Engineer: How does a binder grip a site made largely of loops, where methionines and valines lie among charged side chains and exposed backbone?

Analyst: That is the problem this DUF411 domain-containing protein from Hyphomicrobiales poses. All structures and outcomes here are computed predictions, untested by experiment.

Engineer: The target is: MLVLSAPALLSTGRRSLANVARMVVYRDENCGCCGGWVDHIQAAGFETDVQMLSQMNRKKTELGVPPELRSCHTAVIGSYLLEGHVPAGEVLRLLDTRPYATGLAVPRMPVGSPGMEVEGVDPDRYEVLLFHGSRTSVFATYVGAERQS

The starting minibinder is: MSAAQLYRYVYLMMNFFIQVGDEDDEKLLKKFKKFMKELQKIFEKVKKGKVDEKVEKEMEKLKKKFKKIFKEYKKKKGDDDDDDDDFEDLFR

Predicted starting complex, target first:
């Protein structure tokens, strides 16, 4: 069952141990789009611990994010990595289904993904990838903010 | 220059630094970080649709700075000699 199971919620006075819902976010201090993503994640109910790093690719290598999947920021929640502008709904679904994988990635910075909204530019079609090492599969498909499949 | 064209330049420059971002050479790394700071300022204007002649002028200045950093990086990695051709391919 999911790390956010009902027993943890039934112990309301003990919800302060909600490490299951807490996310560590590694970002560069000069990355404005990373902040927009953090806002999106917090609005979905996740607590975030944001750590500013100067050597992001070193951290991504340490965590196991393949170069071809990389984006501006990397987050850790439970045993999973979240690389880039992953929609919160997919984070929730990942935690509900708990597939055997390293995590989710949205490579680079598709227009219209969370925190990458650009006025006057049509949103991109992009995939949310489930990855395990260098192997990937499509977890969801989006156009901007709208899930397609 | 449209918002989409300005975003494309921002995207290509940011993607370069995402791919090569860490650098052991402290002098080059400092140049990367200073450049990223300038790039982010223009990106914030582009995100909000603030596209005017001033932003276009700032983008042209930024492209020139990027070209110098790109050439310095390529020489450091042994990919010298045809830096101008490689640079132009990034923006085509």
């Amino acid at each position: 069952m999911l790390v956010l199971s009902a027993p943890a919620l039934l112990s309301t006075g003990r919800r302060s141990l909600a490490n299951v819902a807490r996310m560590v976010v590694y970002r560069d201090e000069n990355c404005g789009c990373c902040g927009g993503w953090v806002d999106h994640i917090q609005a979905a109910g996740f607590e975030t611990d944001v750590q500013m790093l100067s050597q992001m690719n070193r951290k991504k290598t340490e965590l196991g994010v393949p170069p071809e999947l990389r984006s501006c920021h990397t987050a850790v929640i439970g045993s999973y990595l979240l690389e880039g502008h992953v929609p919160a709904g997919e984070v929730l679904r990942l935690l509900d289904t708990r597939p055997y994988a390293t995590g989710l990635a949205v490579p680079r910075m598709p227009v219209g993904s969370p925190g990458m909204e650009v006025e006057g530019v049509d949103p991109d079609r992009y995939e949310v990838l489930l990855f395990h090492g260098s192997r990937t599969s499509v977890f969801a498909t989006y156009v901007g903010a709208e899930r397609q499949s | 220059m449209s918002a989409a064209q300005l975003y494309r330049y921002v995207y290509l420059m940011m993607n370069f630094f995402i791919q090569v971002g860490d650098e052991d050479d402290e002098k080059l790394l400092k140049k990367f970080k200073k450049f990223m700071k300038e790039l982010q300022k223009i990106f914030e204007k582009v995100k909000k649709g603030k596209v005017d002649e001033k932003v276009e002028k700032e983008m042209e200045k930024l492209k020139k700075k990027f070209k110098k950093i790109f050439k310095e990086y390529k020489k450091k990695k042994g990919d010298d000699d045809d830096d101008d051709d490689d640079f132009e391919d990034l923006f085509r």

Binder Q40, in helix 2, hydrogen-bonds to the backbone of target G32. Is Q40N a predicted upgrade over this parent sequence?

Analyst: No, it's a sideways move. The shorter amide bonds to the backbones of target N30 and G32, so either length seems to fit. The parent stays.

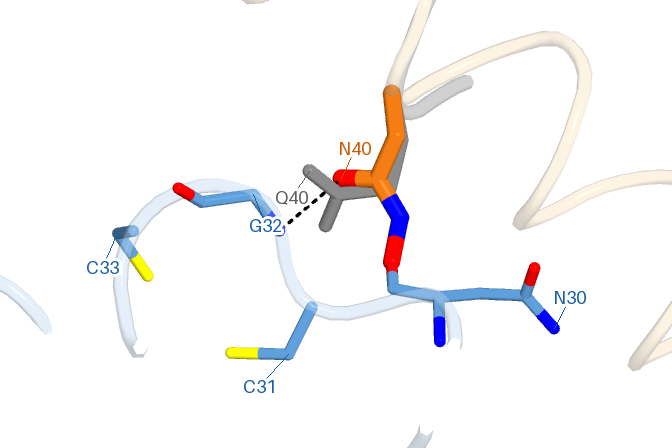
Q40N near target N30 and G32, with the old side chain gray, the new one orange and target residues blue. Dashes in these pictures mark polar contacts in a single prediction; the discussion ignores those that don't recur across predictions.

Engineer: Binder Y7, in helix 1, bonds to target M109's backbone and rests against V111, M116 and V118. In helix 2, K37 touches target N30, while K47 bonds to G115 and E119. How would Y7N, K37F and K47F fare together?

Analyst: Likely far worse, with no reliable placement on the target. Losing Y7's ring may remove a hydrophobic anchor, but any of these mutations could contribute.

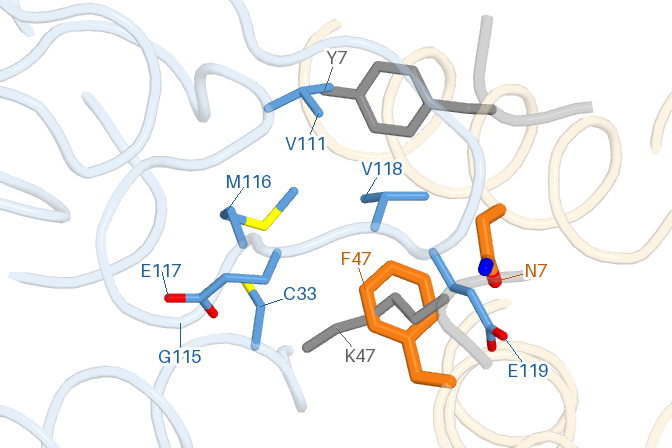
Y7N and K47F near target V111, G115, M116 and E119.

Engineer: Binder F43, in helix 2, lies against target M116. True or false: F43I and the parent have about equal predicted binding?

Analyst: False; the mutant is predicted to bind far worse, and its position is uncertain. Isoleucine is hydrophobic too, but its shorter, beta-branched shape may fit poorly.

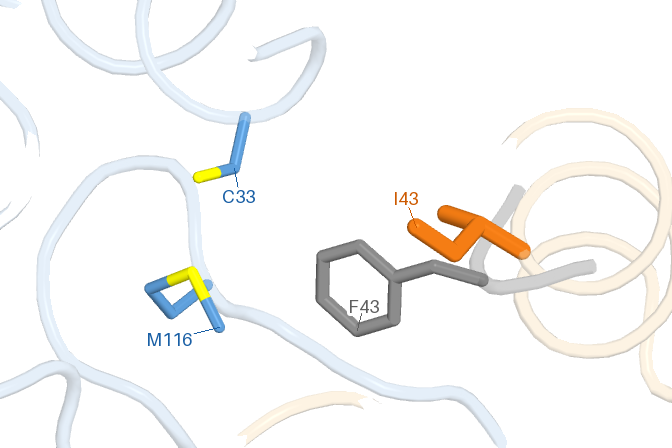
F43I near target C33 and M116.

Engineer: Binder A4, in helix 1, grazes target V121. Is A4I an upgrade?

Analyst: No, it's a large predicted downgrade. Isoleucine settles against V121, but binder I18 loses target R70 and M109. Extra bulk may shift the whole helix.

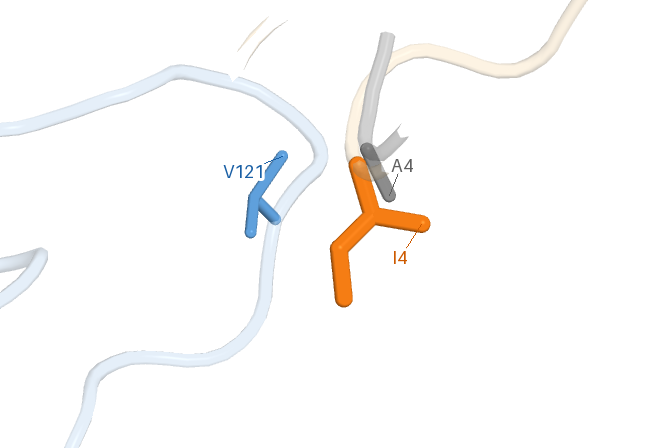
A4I beside target V121.

Engineer: Binder M14, in helix 1, touches target M109, K47 has its backbone bonds, and terminal R92 has no lasting contact. What if the binder carries M14D, K47M and R92Q?

Analyst: It likely fares far worse, with no dependable docking. A carboxylate against M109 could be costly, though that mutation isn't isolated.

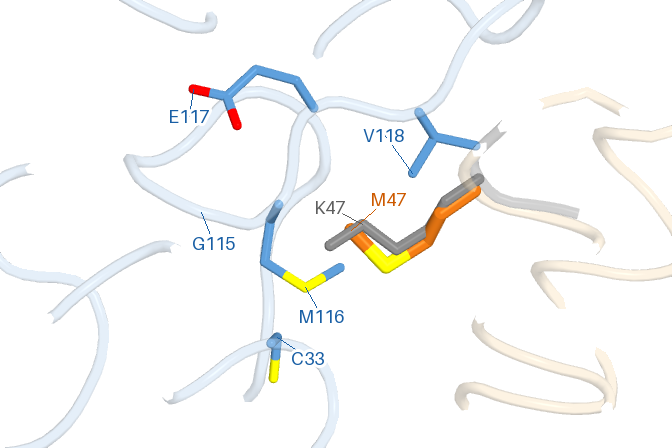
K47M near target G115, M116 and E117.

Engineer: Binder Y11, in helix 1, leans on target R108 and M109. My claim is that Y11D leaves predicted binding about equal.

Analyst: False; the mutant is predicted to bind better and becomes the parent sequence. D11 forms a salt bridge with R108, which plausibly outweighs the lost ring. Binder Q19 also gains a bond to target P67's backbone, while I18 loses M109.

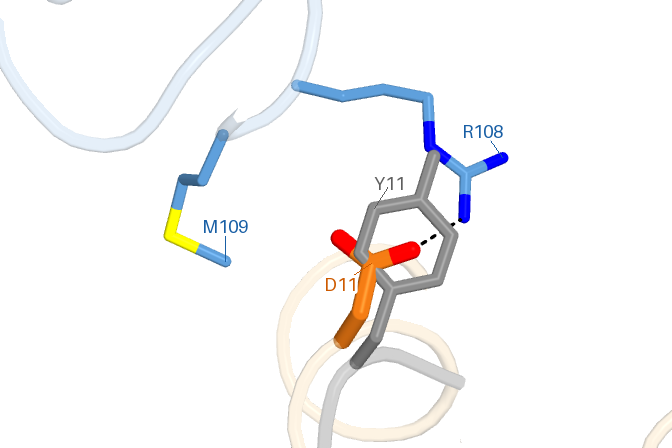
Y11D beside target R108 and M109.

Engineer: Binder L29, in helix 2, only brushes target Q55. Does L29A improve on the new parent?

Analyst: No, it's predicted to be a sideways move, so L29 stays. Alanine makes no persistent contact, suggesting that the leucine contributes little.

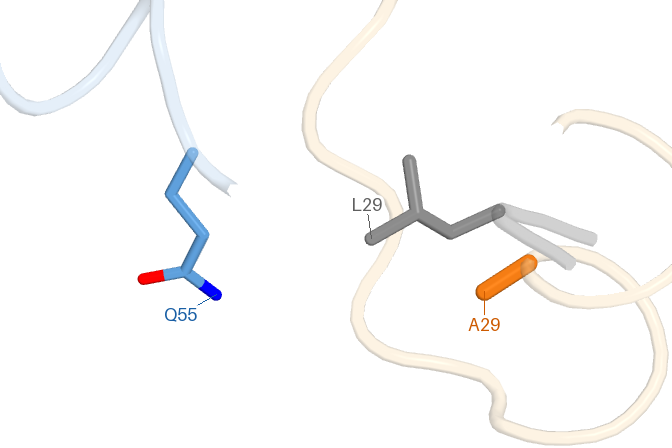
L29A near target Q55.

Engineer: Binder Y7 has its backbone bond and hydrophobic neighbors, N15 in helix 1 touches target R108, and loop residue E23 has no regular partner. How would Y7F, N15Q and E23L fare?

Analyst: Likely worse than the parent. F7 keeps the hydrophobic contacts but loses the bond to M109. Q15 still touches R108, L23's backbone bonds to target Q55, and binder M36 reaches N30. The missing hydroxyl is a plausible cause, though the other mutations may matter.

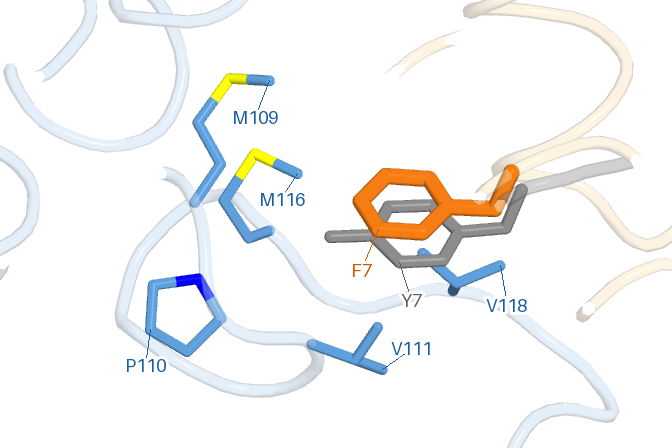
Y7F among target M109, V111, M116 and V118.

Engineer: Binder I18, in helix 1, covers target R70, S71 and C72, and its backbone bonds to N57. In the loops, D22 touches target N57 and bonds to R58's backbone, while G49 skims E119. True or false: I18T, D22Y and G49R together bind about like the parent?

Analyst: False; predicted binding is far worse, with no trustworthy arrangement. Threonine offers less nonpolar surface, and the bulkier loop residues may crowd the site, but these effects can't be separated.

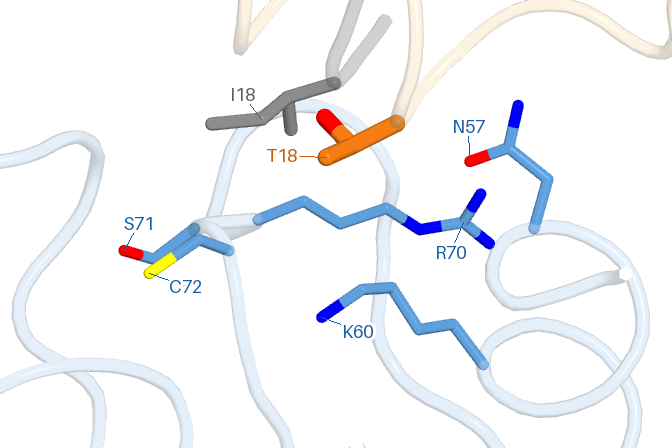
I18T near target N57, R70, S71 and C72.

Engineer: Between binder I18 and D22, with those same contacts, Q19 bonds to target P67's backbone. Is combining I18Q, Q19F and D22N an upgrade?

Analyst: No, it's a large predicted downgrade. Q18 bonds to S71's backbone but loses R70 and C72. F19 trades its hydrogen bond for contact with P67 and E68, N22 keeps the old contacts, and binder Y7 loses V118. Position 18 may need a nonpolar side chain, although it doesn't change alone.

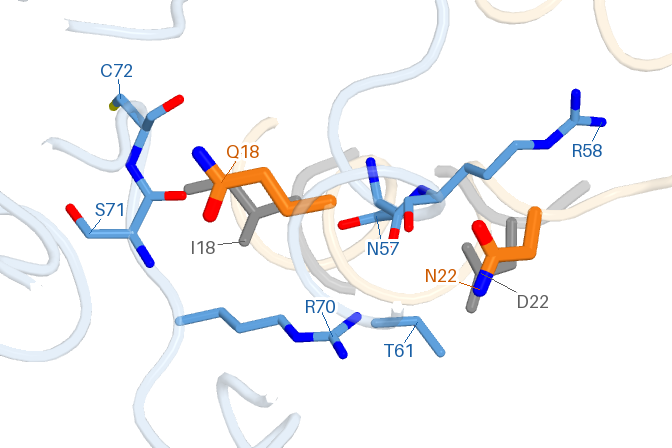
I18Q and D22N near target N57, R58, S71 and C72.

Engineer: Binder L12, in helix 1, grazes target R108, M14 meets M109, and G49 skims E119. How would L12D, M14D and G49R do?

Analyst: Likely far worse, again without a credible placement. Both mutants containing M14D behave this way, but so do both containing G49R, so the cause stays open.

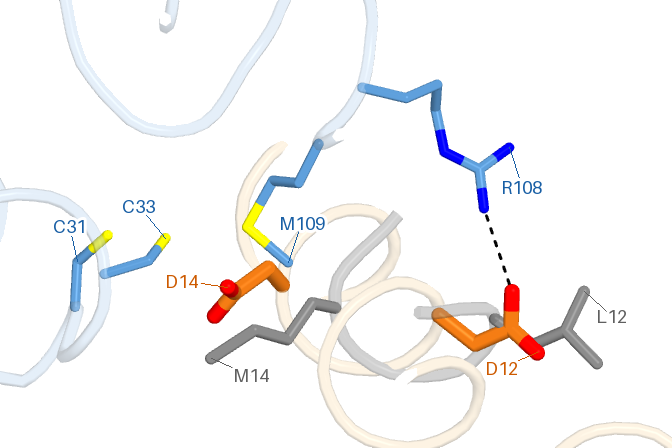
L12D and M14D near target R108 and M109.

Engineer: Back to binder I18, over target R70, S71 and C72. I claim I18F binds about like the parent.

Analyst: False; it's predicted to bind better and becomes the parent sequence. The ring covers those residues and reaches M109, probably filling the space more fully. Binder F43 also gains M109, and the backbones of F17 and V20 bond to target N57, while position 18 and D22 lose their N57 contacts.

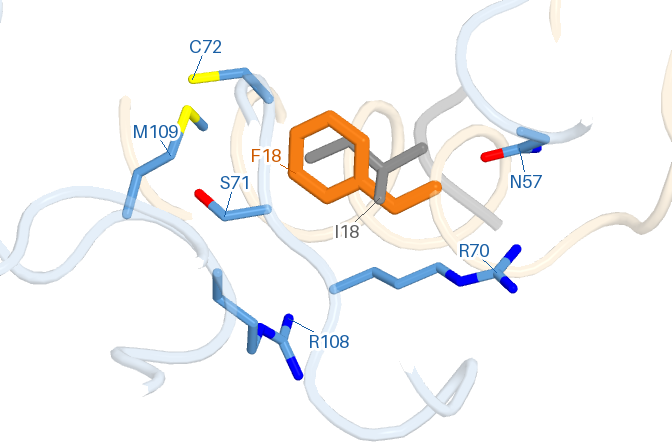
I18F among target R70, S71, C72 and M109.

Engineer: Binder K37 rests against target N30. Is K37E an upgrade?

Analyst: No, the prediction is a sideways move, so K37 stays. Glutamate keeps the contact and adds a hydrogen bond. Beside a neutral amide, either charge seems acceptable.

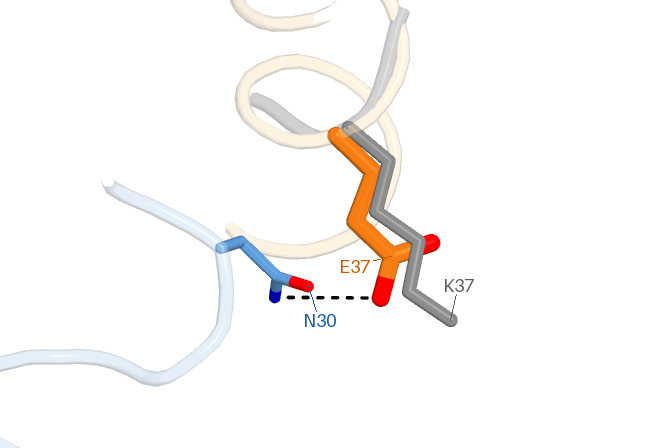
K37E beside target N30.

Engineer: Binder L12 brushes target R108, Q40 now rests on G32, and F43 contacts C33, M109 and M116. How would L12T, Q40N and F43M fare?

Analyst: Likely better, and this mutant becomes the parent sequence. T12 still only brushes R108, N40 moves to N30, and M43 keeps just M116. Binder K47 gains M116, while V20 loses its N57 bond. Unbranched methionine may fit where isoleucine doesn't, but the contacts don't explain the gain, and no single mutation earns the credit.

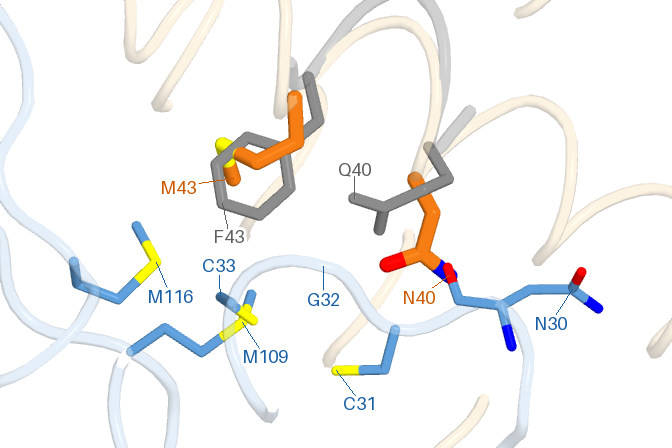
Q40N and F43M near target N30, G32, M109 and M116.

Engineer: Binder K47 bonds to target G115's backbone, touches M116 and pairs backbone to backbone with E119. True or false: K47M binds about equally?

Analyst: True, as predicted, so K47 stays. Methionine keeps M116 and the E119 bond and adds C33, perhaps offsetting the loss of G115 and of binder E44's contacts with G32 and C33.

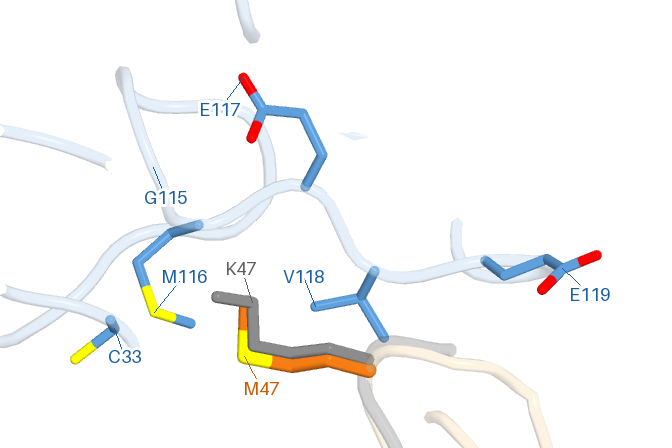
K47M near target C33, G115, M116 and E119.

Engineer: Which design is best overall?

Analyst: The one carrying Y11D, L12T, I18F, Q40N and F43M. It is predicted to bind far better than the start, with a confidently modelled interface: MSAAQLYRYVDTMMNFFFQVGDEDDEKLLKKFKKFMKELNKIMEKVKKGKVDEKVEKEMEKLKKKFKKIFKEYKKKKGDDDDDDDDFEDLFR

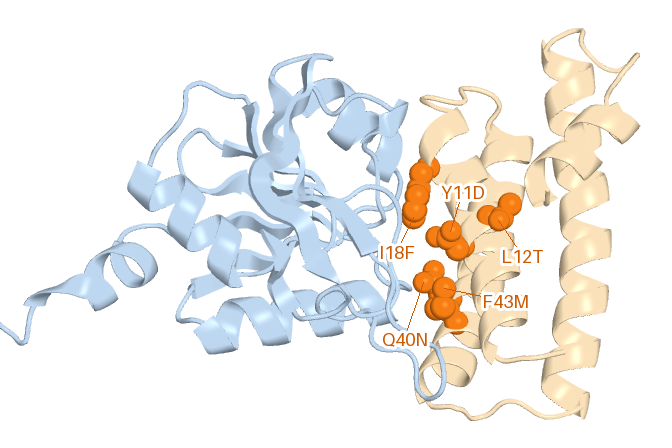
The final complex, with the target pale blue, the binder pale orange and side chains that differ from the start as orange spheres.

Engineer: What does this target want from a binder?

Analyst: The predictions favor an aspartate at binder position 11, facing target R108, and a phenylalanine at 18, spanning R70 to C72 and M109. At 43, against M116, they accept phenylalanine or methionine. Less directly, they support tyrosine at 7, for both ring and hydroxyl, and methionine at 14, against M109. Positions 29, 37, 40 and 47 tolerate the single mutations tried. The predictions argue against isoleucine at 4 or 43 and, on evidence from combined mutations only, against charge at 14 or polar side chains at 18.